Client: The target is a bacterial universal stress protein: MFERILYPTDFSDVSKKAMGYVKQLKDAGAKEVTVLHVIDERSLTGSVHEVFIDFMAVENELRKIADEECGKLVAQFLEKGLNAKFRIEKGIPFLEILKVSKEEKSSIIVIGSHGKSNIEEMLLGSVSEAVIRKADQPVLVVKR

The starting binder is a nanobody, numbered sequentially along its chain: EVQLVESGGGLVQAGGSLRLSCVASGITLSGRLLAWYRQPPGNERDWVATIIREVTYYADSVKGRFTVSRDNAKNTLYLQMNSLEPEDTATYYCWDQNDDIWGQGTLVTVSS

Structure prediction before any mutation:
């Protein structure tokens, strides 16, 4: 039932808390975890000054950082004996999460209730809300 | 054209050793997350081992017997298989995470 896990992460503390629950799903029959990080395309636009910003260079640096962070997360699953891989996508986070869940044929999505940019008083982040509403499979939401 | 080509499979007696190779063309394996999988006859593909940079990880069933390594100069991923058991009989595939590319597979048969 929970054989193929999609684990979207923005590397926040809430997302790291969710990782603990993903590891426990091995005992429930999980065979594979796909760690997904979405580079929010909206963060790749805008200019502070008249200086021309090289958004290709900014994106390349973000991919490099994400590659390192995703690799660390995958290593933790692999050390537990749970197969894992990662994907880094660019786009609107909830759309990419839904797209990747279909491509990977995920049986469950494990997601934190909030992301890095969400204020403490919010009950549920906008990405998590959209995924819960639109996903076709079970969504496990890990609260702050 | 990007290709991964496995070789080194064959028939071996239980307790024996084999070394599998996965040679890449069209991509550079350096720095990539690379893995070996195997598909026993009539069964689904199972994870065997992964290398991330210089750190290696193994499925429980092969720990201590198999070693994954990478030779960046030869653009080749290796799987050294020791103390082979009949349950290791399978087609072995290499996989590149970055481009999601699989090799064609190489058959390993372990006889009693």
């Amino acid at each position: 039932m929970f054989e193929r896990i999609l684990y979207p992460t923005d590397f926040s503390d809430v997302s790291k808390k969710a990782m603990g629950y993903v590891k426990q799903l091995k005992d429930a029959g999980a065979k594979e975890v796909t760690v997904l990080h979405v580079i929010d395309e909206r963060s790749l636009t805008g200019s502070v000054h008249e200086v021309f910003i090289d958004f290709m260079a900014v994106e390349n640096e973000l991919r490099k950082i994400a590659d390192e962070e995703c690799g660390k997360l995958v290593a933790q699953f692999l050390e537990k004996g749970l197969n894992a891989k990662f994907r880094i996508e660019k786009g609107i986070p909830f759309l990419e999460i839904l797209k990747v869940s279909k491509e990977e044929k995920s049986s469950i999505i494990v997601i934190g209730s909030h992301g890095k940019s969400n204020i403490e008083e919010m009950l549920l982040g906008s990405v998590s809300e959209a995924v819960i509403r639109k996903a076709d499979q079970p969504v496990l939401v890990v609260k702050r | 054209e990007v290709q991964l080509v496995e070789s080194g499979g064959g028939l071996v007696q239980a307790g024996g050793s084999l070394r599998l190779s996965c040679v890449a063309s069209g991509i550079t394996l350096s720095g990539r997350l690379l893995a070996w999988y195997r598909q026993p006859p009539g069964n689904e593909r199972d994870w065997v081992a992964t290398i991330i940079r210089e750190v290696t990880y193994y499925a429980d069933s092969v720990k201590g017997r198999f070693t994954v390594s990478r030779d960046n100069a030869k653009n080749t991923l290796y799987l050294q298989m020791n103390s082979l058991e009949p349950e290791d009989t399978a087609t072995y595939y290499c996989w590149d995470q970055n481009d999601d590319i699989w090799g064609q597979g190489t058959l390993v048969t372990v006889s009693s």

Where does it sit?

Consultant: Against a target helix carrying A75, L78 and E79, a loop carrying N83, and a strand carrying K85 and F86. Every structure and outcome here is a model's prediction, plausible but unmeasured. Each trial is compared with the parent, the best design so far.

Client: Does Y57->N + N98->L bind more tightly or more loosely than the parent?

Consultant: Much more loosely, by prediction. The binder's Y57, in CDR2, rests on target A75, L78 and E79, while its N98, in CDR3, grazes target D67. The variant has no reliable pose. Losing the ring may matter, but either change could be responsible.

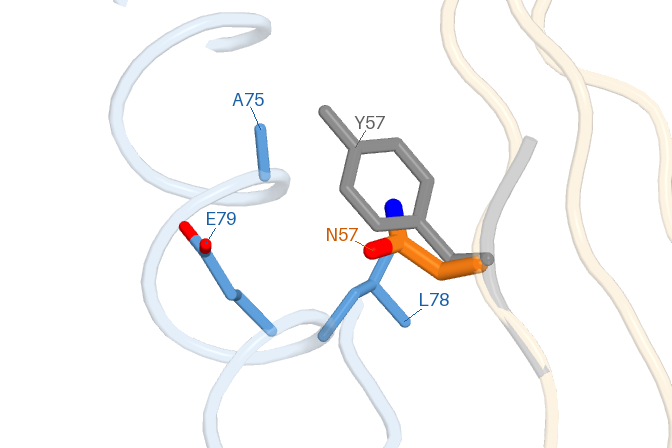
Y57->N overlaid on the parent's pose near target A75, L78 and E79, with the old side chain gray, the new one orange and target residues blue. Throughout, dashed lines are the polar contacts of just the one model drawn; a bond that most other predictions lack is treated as absent in the text.

Client: Does Q97->F impair binding?

Consultant: Yes, severely, in the model. Q97, in CDR3, lies against target F86 and hydrogen-bonds to its backbone. Phenylalanine's side chain is bulkier and cannot hydrogen-bond, which may explain why no clear pose emerges.

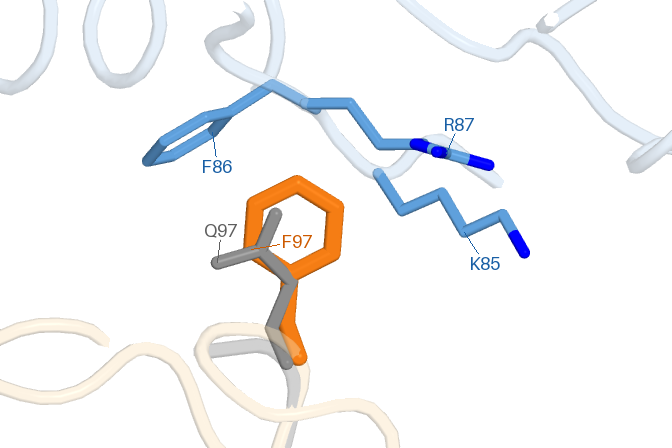
Q97->F overlaid on the parent's pose near target K85, F86 and R87.

Client: Consider L33->F + R53->H. Does it raise, lower or preserve binding?

Consultant: It lowers predicted binding. L33, in CDR1, touches target F86, while R53, in CDR2, has no lasting contact. A ring at 33 might crowd F86, but the pose is uncertain and the changes are not separated.

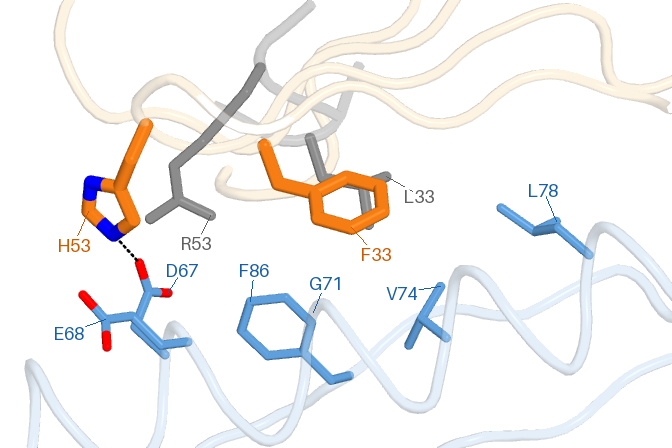
L33->F + R53->H near target D67, E68, L78 and F86.

Client: Does Y57->D outperform the parent?

Consultant: No, it is predicted to underperform badly, with no settled pose. Aspartate probably cannot cover target A75 and L78 as tyrosine does, and it would bring negative charge near target E79.

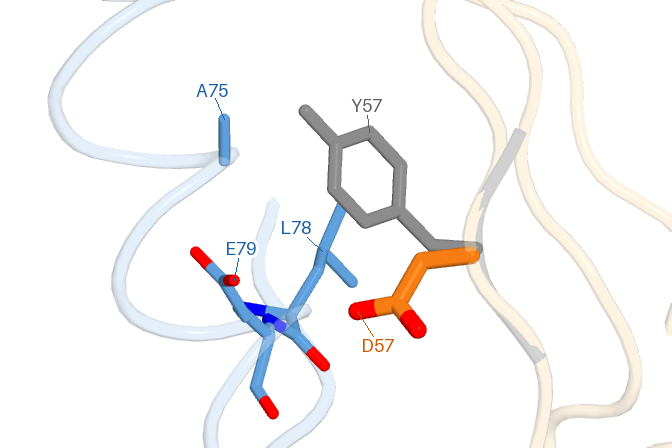
Y57->D overlaid on the parent's pose near target A75, L78 and E79.

Client: Does the binder do better with Y57->F + Q97->N?

Consultant: No, far worse in the prediction. Both changes are conservative: one removes the hydroxyl from the ring on the target helix, and the other shortens the amide beside target F86. With no dependable pose, this trial alone cannot say which matters.

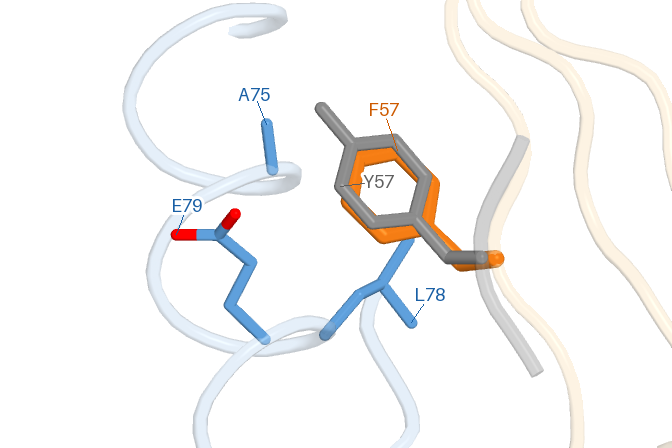
Y57->F near target A75, L78 and E79.

Client: For I52->N + Q97->K, which way does binding move?

Consultant: Sharply downward, as computed, and the pose is unresolved. I52, in CDR2, makes a nonpolar contact with target A75, which asparagine may suit poorly. Lysine replaces the neutral amide beside target F86 with a long, charged chain. Either could hurt.

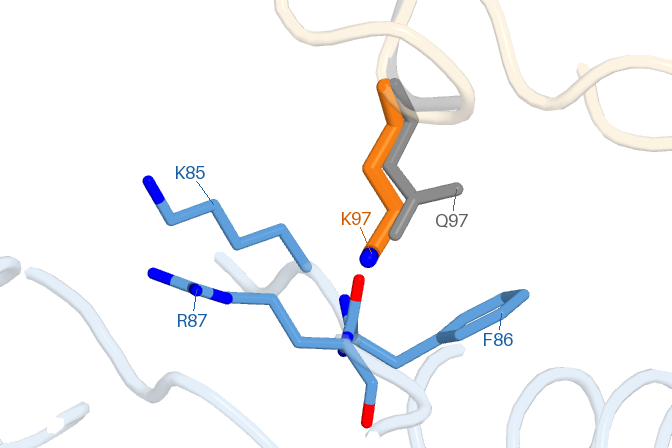
Q97->K overlaid on the parent's pose near target K85, F86 and R87.

Client: Is L33->P + I52->R tighter or looser than the parent?

Consultant: Much looser, the model suggests, with no convincing placement. Proline could distort CDR1 where leucine meets target F86, and arginine puts a large charged group where isoleucine meets target A75.

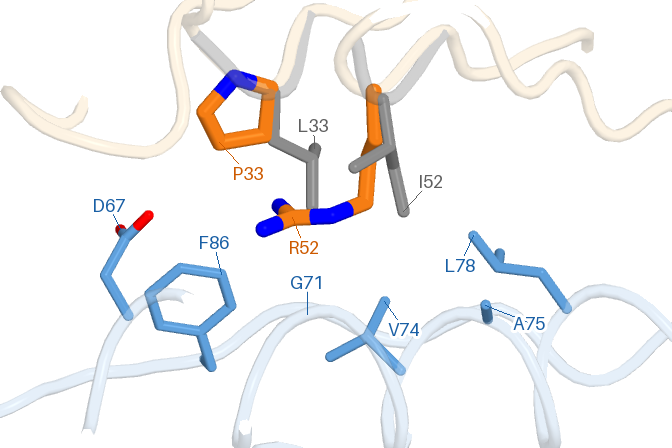
L33->P + I52->R overlaid on the parent's pose near target G71, A75 and F86.

Client: Does Q97->H weaken binding?

Consultant: Yes, greatly, by prediction. Histidine can hydrogen-bond, but its rigid ring may not reproduce glutamine's approach to the target F86 backbone. The pose is too uncertain to tell.

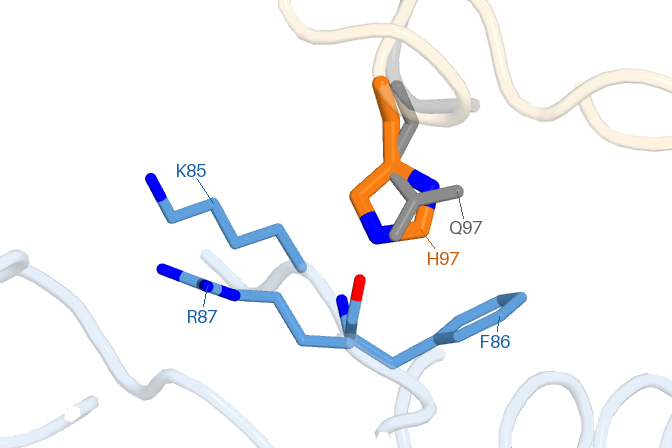
Q97->H overlaid on the parent's pose near target K85, F86 and R87.

Client: Does Q97->A raise, lower or preserve it?

Consultant: It lowers modelled binding steeply, leaving no firm pose. Alanine is small, so crowding cannot be the whole story at 97. The amide's contact with target F86 probably contributes something.

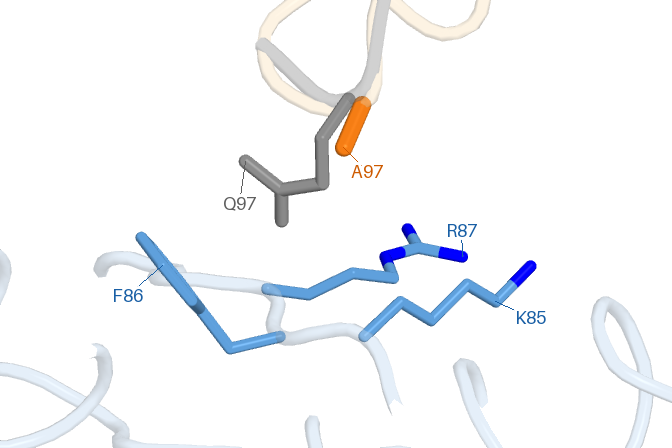
Q97->A overlaid on the parent's pose near target K85, F86 and R87.

Client: Does Y57->L + Q97->V beat the parent?

Consultant: No, it is expected to bind less well, and its placement is unclear. Leucine offers the target helix a nonpolar surface but no ring, and valine offers target F86 no polar side chain. Their separate costs are unknown.

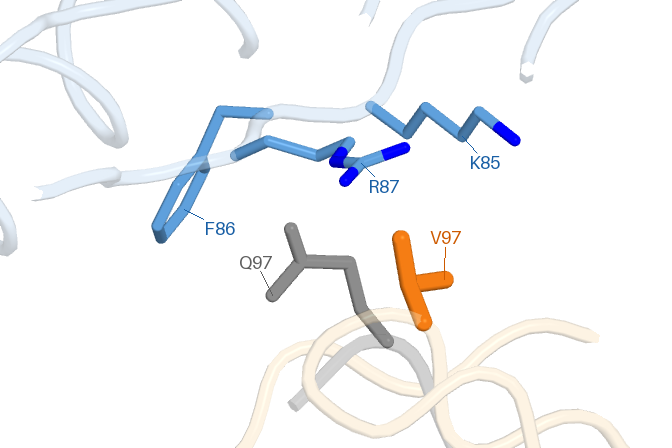
Q97->V overlaid on the parent's pose near target K85, F86 and R87.

Client: Is binding better with L33->P + I52->G?

Consultant: No, worse in the model, without a trustworthy pose. Glycine removes the side chain touching target A75, while proline replaces the leucine on target F86. Lost packing or altered loop shape could be the cause.

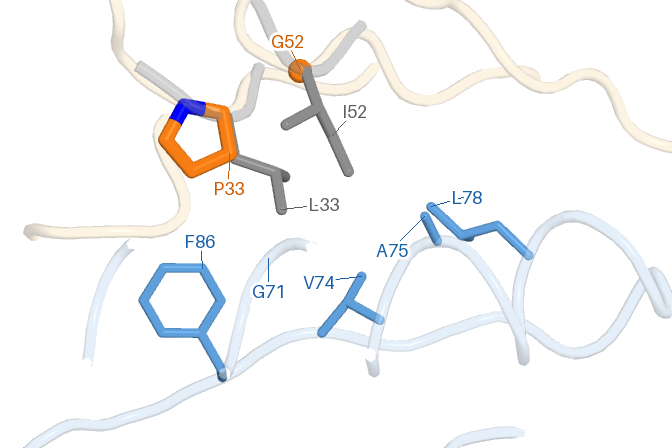
L33->P + I52->G overlaid on the parent's pose near target A75, L78 and F86.

Client: In which direction does R53->W take binding?

Consultant: Far downward, by prediction, with no defined pose. R53 has no steady partner on the target, so contacts do not explain this. Its positive charge might complement the acidic target residues D67 and E68 from a distance.

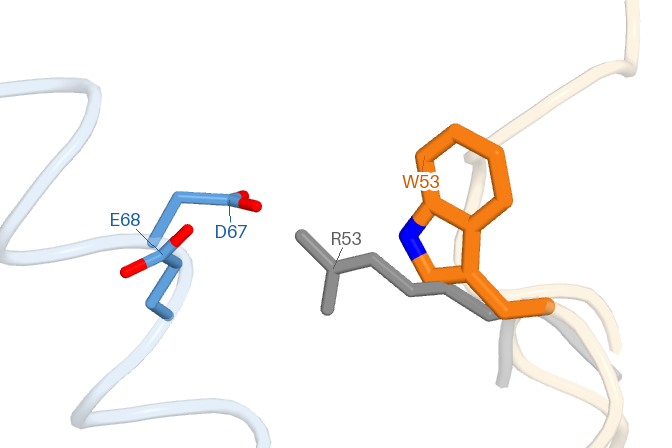
R53->W overlaid on the parent's pose near target D67 and E68.

Client: Does R53->Y + Y57->L hold more tightly or more loosely?

Consultant: Far more loosely, as modelled. It gives up both the charge at 53 and the ring on target A75, L78 and E79. No reliable pose remains to show which loss counts.

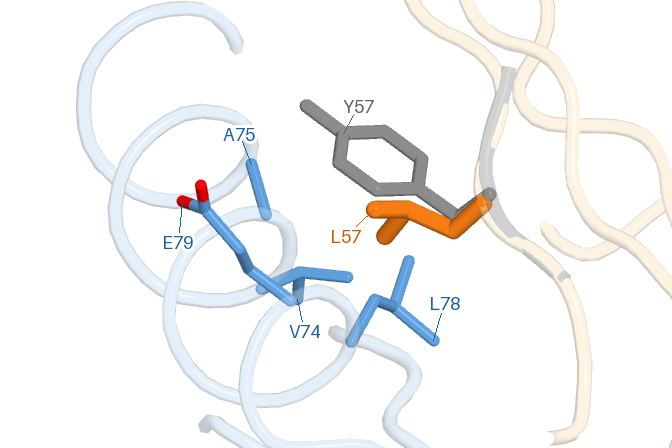
Y57->L overlaid on the parent's pose near target A75, L78 and E79.

Client: Is Q97->W harmful to binding?

Consultant: Yes, the predicted loss is large, and the pose is indeterminate. As with the other rings, tryptophan seems a poor substitute for an amide beside the target F86 backbone.

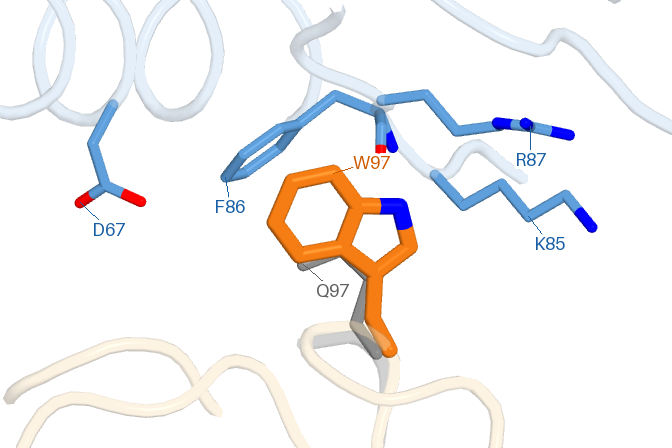
Q97->W overlaid on the parent's pose near target D67, K85, F86 and R87.

Client: Consider Q97->N alone. Does it raise, lower or preserve binding?

Consultant: It raises predicted binding and becomes the parent. Asparagine keeps both the packing on target F86 and the hydrogen bond to its backbone, so the shorter amide perhaps fits more neatly. This also points to Y57->F as the problem in the earlier pairing, although Y57's contacts do not reveal why its hydroxyl would matter.

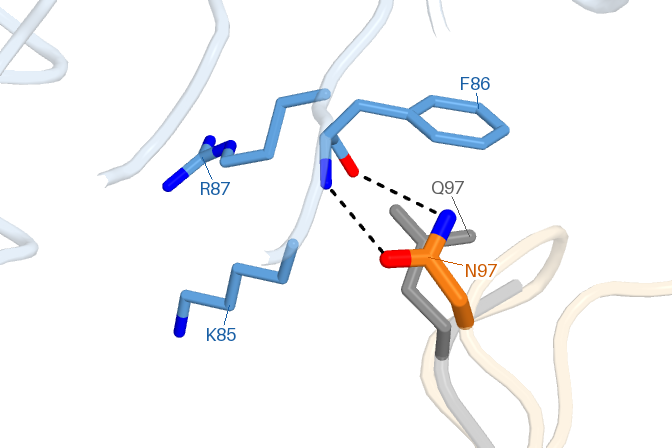
Q97->N near target K85, F86 and R87.

Client: Does N98->D + D99->E outperform this parent?

Consultant: Yes, in the prediction, and both changes carry forward. In this parent, N98 hydrogen-bonds to target D67, whereas D98 puts a like charge near it, which is normally unfavorable. The binder's neighboring position 99 has no steady contact before or after. The contacts do not explain the gain.

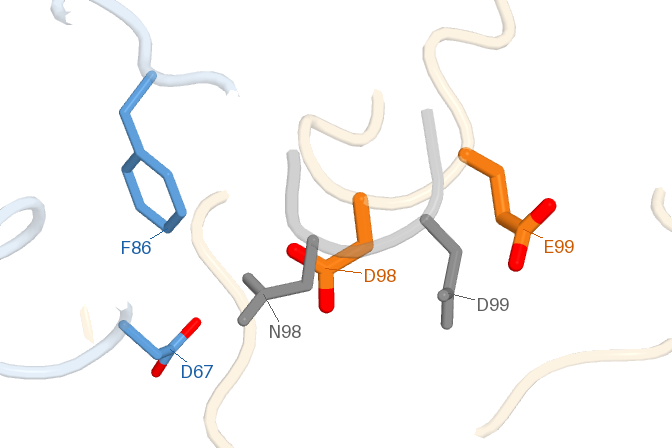
N98->D + D99->E near target D67 and F86.

Client: Does the binder do better with L34->V + I52->M?

Consultant: Yes, predicted binding improves, and both are kept. The longer, flexible methionine retains target A75 and also reaches target G71, whose lack of a side chain leaves room on the helix. Position 34, in CDR1, makes no lasting contact as either residue. The added packing is a plausible cause, but neither change is tried alone.

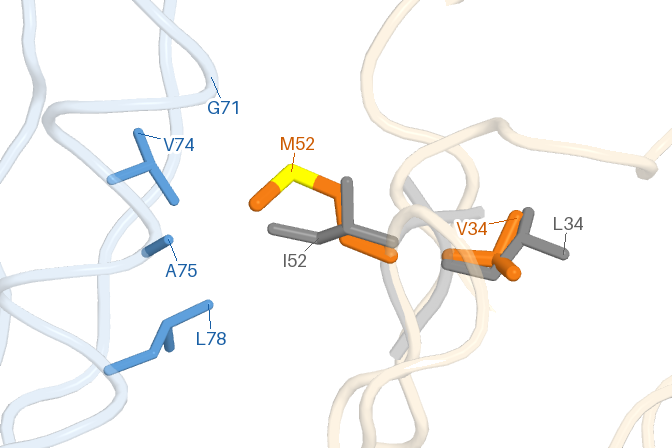
L34->V + I52->M near target G71, V74, A75 and L78.

Client: Which design is best overall?

Consultant: The one carrying L34->V + I52->M + Q97->N + N98->D + D99->E, with a well-defined modelled interface and far better predicted binding than the start: EVQLVESGGGLVQAGGSLRLSCVASGITLSGRLVAWYRQPPGNERDWVATIMREVTYYADSVKGRFTVSRDNAKNTLYLQMNSLEPEDTATYYCWDNDEDIWGQGTLVTVSS

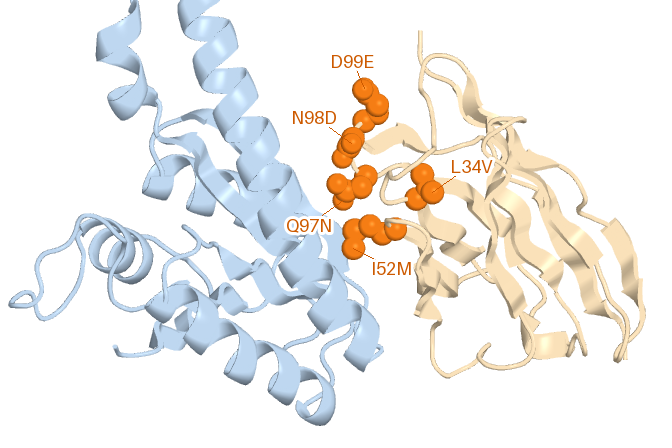
The final complex, with the target pale blue, the binder pale orange and side chains that differ from the start as orange spheres.

Client: What does this target want from a binder?

Consultant: The predictions favor a short amide at binder position 97, against target F86 and its backbone, with L33 alongside. On the target helix, they favor tyrosine at 57 over A75, L78 and E79, and a flexible nonpolar chain at 52 over G71 and A75. The binder's D98 and E99 are supported only as a pair, as are V34 and M52.

Several unvaried binder residues complete the modelled interface. W47 and T50 cover target L78, Y37 and W47 hydrogen-bond to target N83, W95 rests on target K85, and D60 forms a salt bridge with target K26.

The predictions argue against rings or alanine at 97, against replacing Y57, and against replacing R53 despite its lack of steady contacts. Proline or phenylalanine at 33, asparagine, arginine or glycine at 52, and lysine or valine at 97 also look unfavorable, though only paired changes support that.